# An antibody Fv against arsenate reductase

The target was arsenate reductase: MALTFYWYPKCGTCRKAKKWLDEHGIAYEAVHIVENPPSKALLKDFYEKSGLPIKRLFNTSGQKYRELGLKDKIPEMSDEEALELLASDGMLIKRPVLAGDAFAMFGFKEDAYEKLLKK

The starting antibody Fv, numbered sequentially along VH and along VL: VH: QVHLVQSGSELKKPGASVKVSCKASGYNYFIAQIKWVRQAPGQGLEWMGWIHIVEEEPAYAQGFTGRFVFSLDTSVDTAFLEISSLKTEDTGIYYCATKVFSKPSPRSPFSQLSEVWGRGTLVTVSS VL: QSVLTQPPSASGTPGQSVNISCSGSSSILSRRTFYWYQQLPGTAPKLLIYRNDERQSGVPDRFSGSKSDTSASLAISGLRSEDEADYYCATYDNSFELFLFGGGTKLTVL

Predicted structure:
């Protein structure tokens, strides 16, 4: 099973998730989410596998999110418009993203990682 | 394959409570989300809401924000629907469902969606 | 919130095509994606079409979906007796966490 971990190294949550993966011996490919953001097509796949509403894929605490006024704009976007926006700037994507064959997780919760990866 | 196994039929009186279970089993490409759907006798499908393992906060559709509680017990891979203060209009079949994705193939380089449903739990509320 | 409207019934003969429509207000439908479900008598619903026009794995290509700004349509070609079922459209707005089923269409194959 191939896992890809999209992260921003300066993000504390990302570092916690990476530490958890490393301590538990989980194999994964690390990808810098800003330097090598997932494509729109790949984000669409992650979106479908996450089971999350599209708004939860956004980094709502980010400066770019606030500068673009996305809190008020996202409710008026189609999924395709939102995915295109997410693909345009990796700083807009909620991180970390852990993607496998059958799932994609946005953010980090230790209980969710344990359930998903240690079974 | 992922399977959703639901608990058996329930016969209840008005005012009682019921707890319907939905157990996931199979090879584990989990199940980030369980949704619940009601179908009254002879009627259409009603979306009740969903629960997501990452957030653990349920979302309820309008009309299901009171007596209906979704929960998860991740230790046994089971989702629950609890209905309190049962009314005769709560009679119906209650389904759980989840999304499952297949591996990519040369024809489709991304995962393709498959949605798995439980067989449903009939809840009958009558005096 | 708005209601998705489907015809209560539809019919066709084996080998022909049928379309089942799903309509609602433009404010809900212009920004939403559509799903189609089949429910055979006495069974759980089965997803046919997601995101307007994508078939679930294992669904034959004689089932197809399409969408305009204010309506969605399920087309069934090469109609067979086993297609006799109830069909539901649904829409999901992930930004508002809304999921809404249409009232359903009973398809009879004559």
């Amino acid at each position: 099973m191939a896992l890809t971990f999209y992260w921003y190294p300066k993000c504390g949550t990302c570092r916690k998730a990476k530490k958890w993966l490393d301590e538990h011996g989980i194999a994964y490919e690390a990808v810098h989410i800003v330097e090598n953001p997932p494509s729109k097509a790949l984000l669409k796949d992650f979106y479908e596998k996450s089971g999350l509403p599209i708004k939860r894929l956004f980094n709502t605490s980010g400066q770019k999110y606030r500068e673009l006024g996305l809190k008020d704009k996202i409710p008026e976007m189609s999924d395709e418009e939102a995915l295109e926006l997410l693909a345009s700037d990796g700083m807009l994507i909620k991180r970390p993203v852990l993607a496998g064959d059958a799932f994609a997780m946005f953010g980090f919760k230790e209980d969710a990682y344990e359930k998903l990866l240690k079974k | 394959q992922v399977h959703l196994v639901q608990s058996g039929s329930e016969l209840k009186k008005p005012g009682a409570s019921v707890k319907v279970s939905c157990k996931a089993s199979g090879y584990n490409y989990f199940i980030a989300q369980i949704k619940w759907v009601r179908q009254a006798p002879g009627q259409g499908l009603e979306w009740m809401g969903w629960i997501h393992i990452v957030e653990e906060e349920p979302a309820y559709a309008q009309g299901f924000t009171g007596r209906f509680v979704f929960s998860l017990d991740t230790s046994v891979d089971t989702a629950f629907l609890e209905i309190s203060s049962l009314k005769t209009e709560d009679t119906g079949i209650y389904y759980c469902a989840t999304k499952v994705f297949s591996k990519p193939s040369p024809r489709s380089p991304f995962s393709q969606l498959s949605e798995v449903w439980g067989r449903g739990t009939l809840v009958t509320v009558s005096s | 919130q708005s209601v998705l409207t489907q015809p209560p019934s539809a019919s066709g003969t084996p080998g022909q095509s049928v379309n089942i429509s799903c309509s609602g207000s433009s404010s809900i439908l212009s920004r939403r994606t559509f799903y189609w479900y089949q429910q055979l008598p006495g069974t759980a619903p089965k997803l046919l079409i997601y995101r307007n026009d994508e078939r679930q794995s294992g669904v034959p290509d004689r089932f197809s979906g399409s969408k305009s700004d204010t309506s969605a349509s399920l087309a069934i070609s090469g109609l067979r007796s086993e297609d006799e079922a109830d069909y539901y459209c649904a829409t999901y707005d992930n930004s508002f966490e809304l999921f809404l089923f249409g009232g359903g269409t009973k398809l009879t194959v004559l």

Every structure and every effect on binding described here was predicted by computation, not measured.

## CDR-H1, CDR-H3 and the light-chain loops

We began with VH F30->D + VH F101->D + VL E97->F, and predicted affinity fell. In the starting design, our baseline, VH F30 in CDR-H1 lay against target L116, and VH F101 in CDR-H3 against target E48 and K49. VL E97 in CDR-L3 touched target P53 and formed a salt bridge with R56. So two aromatic rings became short acids, one beside a target glutamate, and a charge pair was removed. Any of these could have hurt, but the mutant could not be placed reliably on the target, so its contacts were unknown.

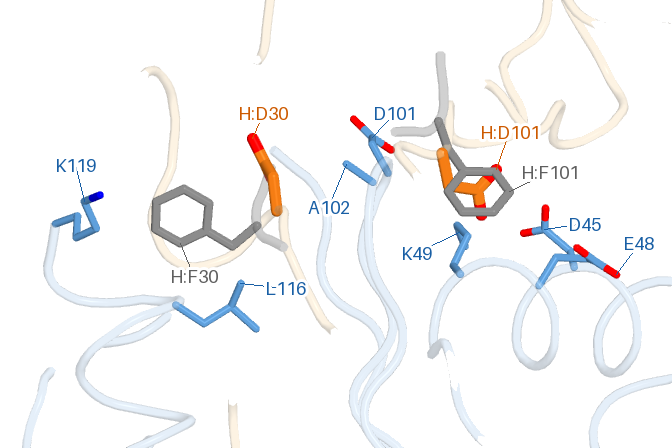
VH F30->D and VH F101->D are overlaid on the baseline's pose near target E48, K49 and L116, with old side chains gray, new ones orange and target residues blue. Throughout, dashed lines are the polar contacts of just the one model drawn; the discussion ignores those that don't recur across predictions.

Next came VL N94->D, on its own. This mutant was a poorer predicted binder. The CDR-L3 asparagine had only grazed target I54 and D79. Aspartate has nearly the same shape, but it is negative and cannot donate a hydrogen bond from its side chain. Repulsion from target D79 was a reasonable guess, though the model settled on no dependable pose to test it against.

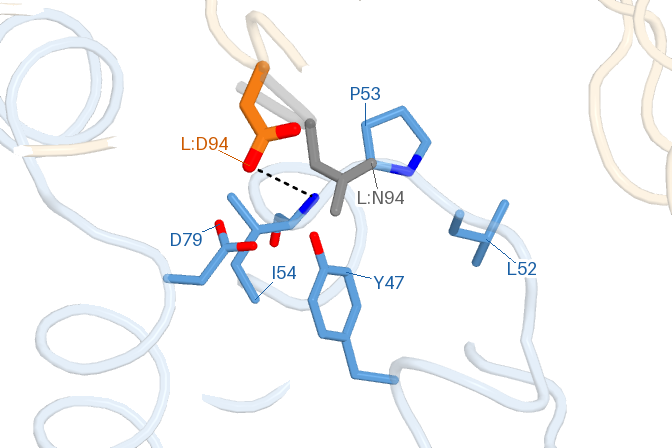
VL N94->D is shown with target Y47, I54 and D79.

With VL R31->N + VL R51->A, the modelled interface deteriorated. Both arginines had formed salt bridges, VL R31 in CDR-L1 with target E76, and VL R51 in CDR-L2 with target E48. VL R51 also sat against the like-charged target K44, but any relief from that repulsion was apparently outweighed. The pose was again uncertain, and we could not divide the cost between the two replacements.

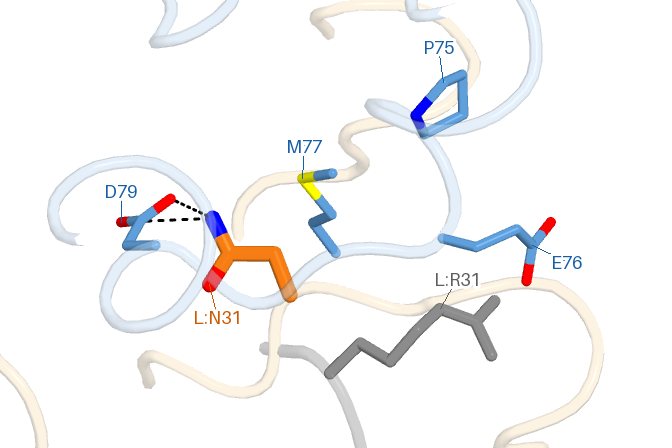
VL R31->N is shown beside target P75, E76, M77 and D79.

The combination VH F30->V + VH F101->Y + VL S95->V was predicted to diminish binding. Valine offered less surface than the ring that had met target L116. Tyrosine kept the ring at target E48 and K49 but added a hydroxyl, and VL S95 had merely brushed target P75. These were milder changes than aspartates, yet no trustworthy complex emerged to show which mattered.

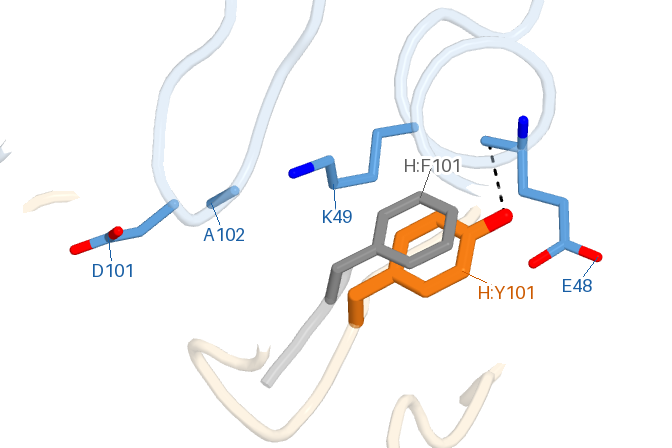
VH F101->Y is shown among target E48, K49, D101 and A102.

What about VH F101->S + VH F110->L? Predicted affinity fell here as well, and the pose was unresolved. VH F110 had rested on target A41 and D45, along the helix that also carries E48 and K49, so this mutant removed both CDR-H3 rings from that helix. Every replacement of VH F101 had now accompanied a decline, although always alongside other changes.

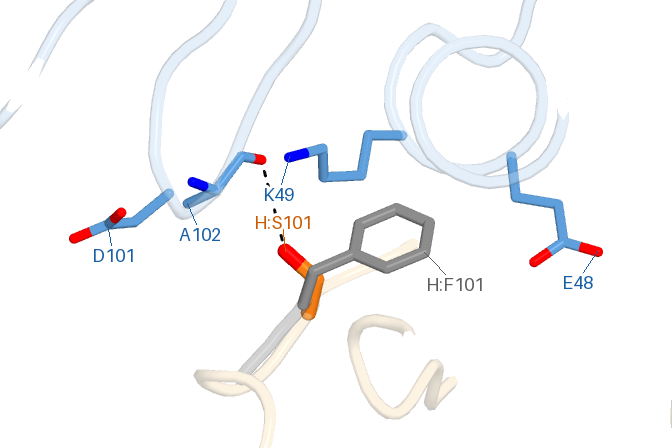
VH F101->S is shown with target E48, K49, D101 and A102.

Then we had VH E56->P + VH F110->L + VL Y50->P, which left predicted affinity about where it was. VH E56 had hardly reached target K109, and the framework residue VL Y50 had no consistent partner. Since the leucine appeared here without a net penalty, suspicion for the previous decline leaned toward VH F101->S. That was weak evidence, because this mutant also lacked a reliable pose. The starting design remained the baseline.

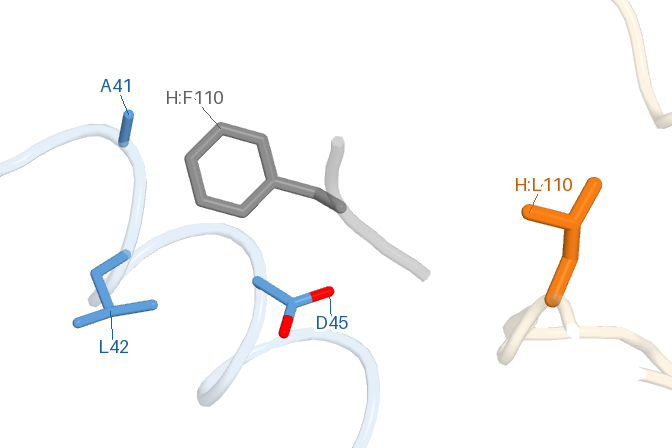
VH F110->L is overlaid on the baseline's pose beside target A41, L42 and D45.

## CDR-H2 and its surroundings

Now consider VH E55->L. The modelled interface improved greatly, and this mutant became the baseline. The CDR-H2 glutamate had lain against target L52 and R56, forming a salt bridge with the arginine. Leucine left both and packed on M105, in a strand of the target.

The surroundings shifted too. VH F30 gained target A102, while VH V54 gained target A112 and a backbone hydrogen bond to K115. In exchange, VH I53 and VH D77 lost their contacts with target K115, and VL E97 lost its salt bridge to R56.

Why would giving up salt bridges help? An exposed charge pair often earns little, because both partners are already well solvated, whereas leucine against methionine hides nonpolar surface from water. That contact plausibly let the loop seat better. Whatever the mechanism, this single replacement was responsible for the predicted gain.

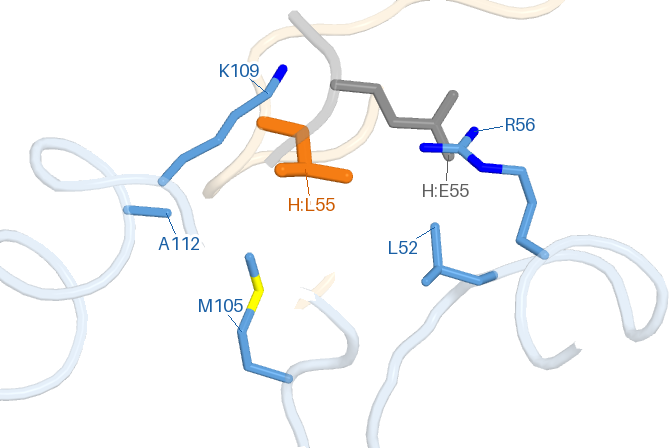
VH E55->L is shown with target L52, R56, M105, K109 and A112.

On that baseline, VH V54->A + VH F110->L + VL D53->S was predicted to boost binding, and all three replacements were carried forward. Alanine kept valine's packing on target A112 and L116 and its backbone hydrogen bond to K115, so a small side chain seemed sufficient. VH F110 had no stable contact in this baseline, but leucine reached target K44 and D45. VL position 53 had no regular partner before or after.

Elsewhere, VH P109 met target A41, VH S111 gained a hydrogen bond to D45, and VH E56 settled against K115. VH P104 left target D101, and VL R51 stopped packing on E48. CDR-H3 may have fitted the helix better, but no single replacement could claim the credit. The same leucine had been in mutants that declined or held level, so its value may have depended on context.

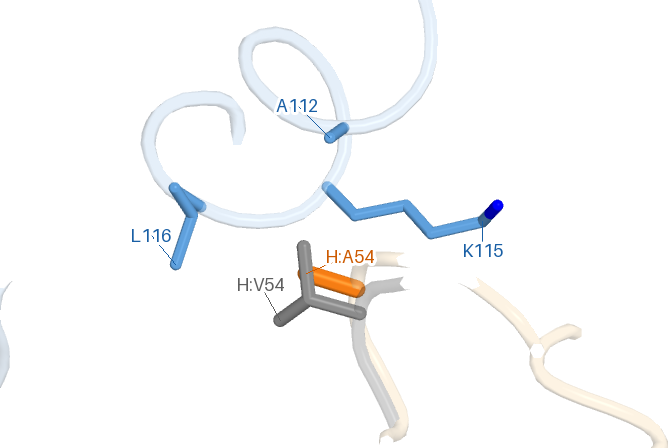
VH V54->A is shown against target A112, K115 and L116.

VH W50->N made little difference to predicted affinity, and we kept the baseline. The CDR-H2 tryptophan had packed on P53, in a target loop, and asparagine found no lasting contact. VL N94 also lost its packing on target I54, while VL E97 gained K55. Despite its size, the tryptophan appeared dispensable in this setting.

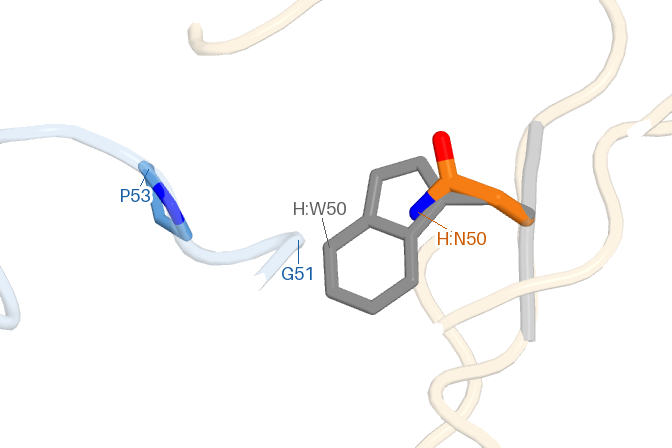
VH W50->N is shown near target G51 and P53.

## The light chain and the edge of CDR-H3

The mutant VH L113->I + VL R32->N was a better predicted binder and became the baseline. VH L113 had no steady partner, and isoleucine only skimmed target E48. VL R32 had hydrogen-bonded to the backbone of target P75 and M77, and asparagine gave that up for a faint touch on D79.

Those direct contacts hardly explained an improvement. The gains were in CDR-L3, where VL N94 formed a hydrogen bond to the backbone of target I54 and VL E97 packed on K55. Perhaps removing the long arginine let that loop settle, but the two replacements were never tested apart.

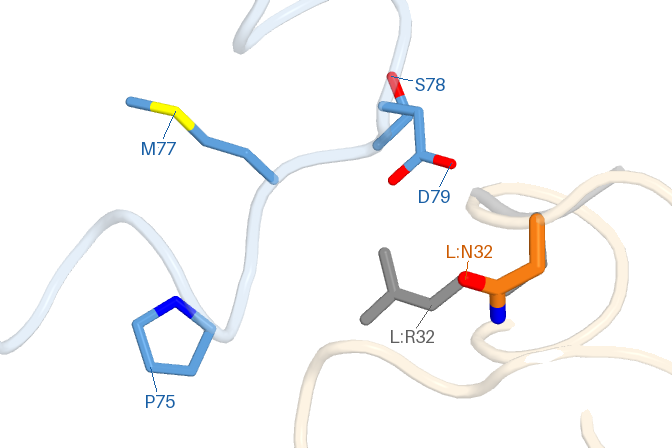
VL R32->N is shown beside target P75, M77, S78 and D79.

With VL T33->E, the modelled interface was essentially unchanged in quality, so the baseline stood. The CDR-L1 threonine had no persistent contact. Glutamate formed a salt bridge with target K44, but also came close to target E48. These residues lie one helical turn apart, and attraction to one may have been cancelled by repulsion from the other.

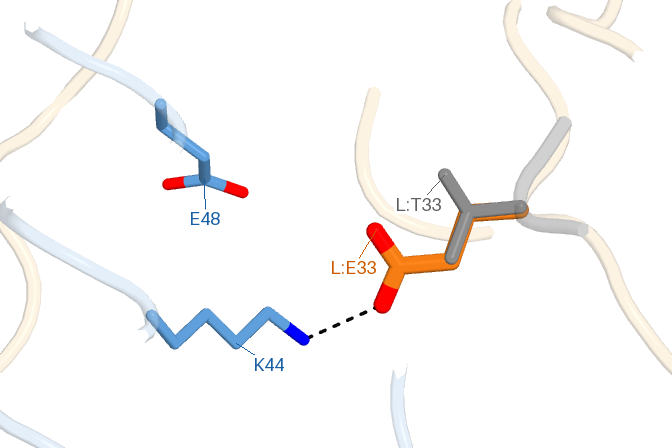
VL T33->E is shown with target K44 and E48.

Predicted affinity held about level for VH P109->V, which was not adopted. Proline had packed on target A41, and valine covered both A41 and L42. Meanwhile, the framework residue VH T74 lost its contact with target K115. Either nonpolar side chain seemed to suit this spot, and the wider reach brought no net benefit.

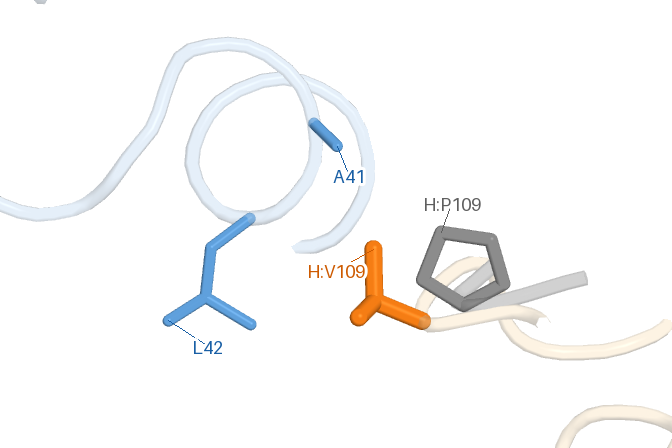
VH P109->V is shown against target A41 and L42.

For VH E57->D + VL S30->G + VL R31->N, predicted affinity fell sharply, and the baseline stayed. Aspartate preserved the VH E57 salt bridge to target R56, and glycine lost only a marginal contact with target S78. The larger change was at VL R31. In this baseline it had hydrogen-bonded to the backbone of target P75 and E76, packed along E76, M77 and S78, and made a backbone-to-backbone hydrogen bond with D79. Asparagine merely packed on S78.

Over in CDR-H2, VH A54 lost its hydrogen bond to target K115 and its packing on L116, and VH L55 lost M105. Both mutants containing VL R31->N had declined, which suggested that the arginine was an anchor. It was never replaced alone, however, and the shorter VH D57 could also have disturbed CDR-H2.

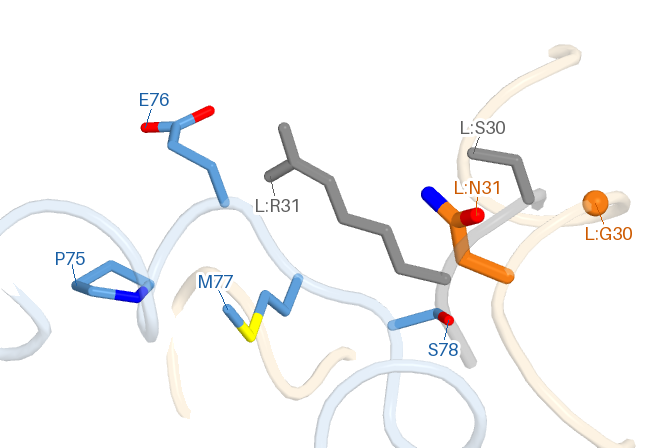
VL R31->N and VL S30->G are shown beside target P75, E76, M77 and S78.

The mutant VH S102->G + VH P109->V + VL Q56->E was neither a better nor a poorer predicted binder, and was set aside. VH position 102 and VL position 56 had no sustained target contact in either form. Valine again added target L42, and VH T74 again lost K115, just as with VH P109->V alone.

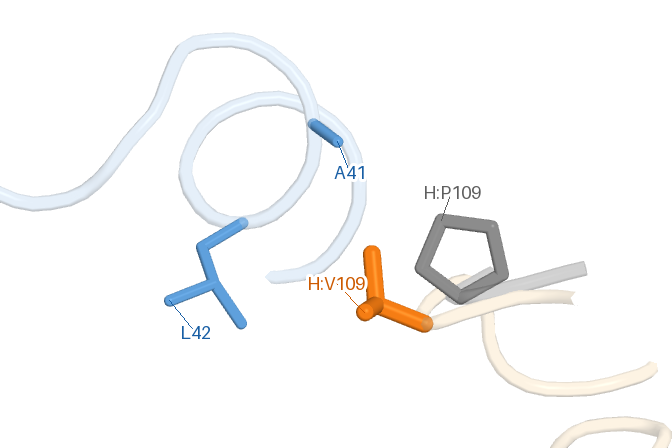
VH P109->V is shown in this combination with target A41 and L42.

## The interface as a whole

The best design was the baseline established by VH L113->I + VL R32->N, which also carried VH V54->A + VH E55->L + VH F110->L + VL D53->S. It was a far better predicted binder than the start, with a confidently modelled interface.

Its sequence was: VH: QVHLVQSGSELKKPGASVKVSCKASGYNYFIAQIKWVRQAPGQGLEWMGWIHIALEEPAYAQGFTGRFVFSLDTSVDTAFLEISSLKTEDTGIYYCATKVFSKPSPRSPLSQISEVWGRGTLVTVSS VL: QSVLTQPPSASGTPGQSVNISCSGSSSILSRNTFYWYQQLPGTAPKLLIYRNSERQSGVPDRFSGSKSDTSASLAISGLRSEDEADYYCATYDNSFELFLFGGGTKLTVL

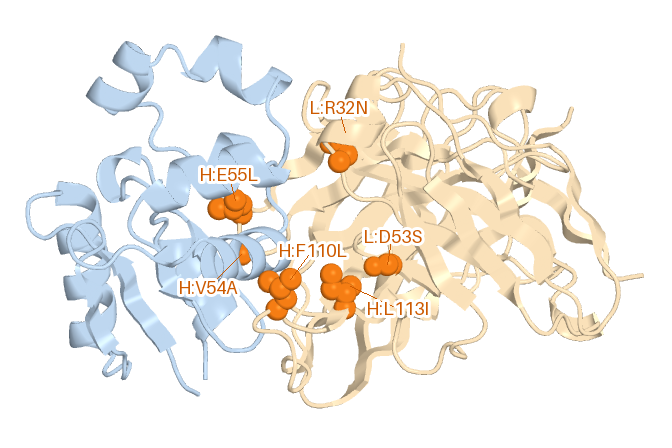
The whole final complex is shown with the target pale blue, the binder pale orange and the side chains that differ from the start as orange spheres.

So what did this target want? Most clearly, the predictions favored leucine over glutamate at VH 55, packing on target M105 and K109. Around it, the best model had a small VH A54 against target A112 and L116, and an aromatic VH F30 against A102, F103 and L116. Along the target helix from A41 to K49, the favored design used nonpolar side chains at VH 101, 109 and 110, with VH S111 hydrogen-bonding to D45.

The polar contacts favored a long arginine at VL 31 for target P75 through D79, and a neutral amide at VL 94 for target Y47, I54 and D79. Salt bridges joined VH E56 to target K115, VH E57 to R56, VL R51 to E48 and VL E97 to K55, though none of these was tested alone.

The predictions argued against an acid at VH 55 or VL 94 and, less directly, against shortening VL R31 or replacing the rings at VH 30 and 101. Adding a charge between target K44 and E48, or reaching toward L42, offered no predicted advantage.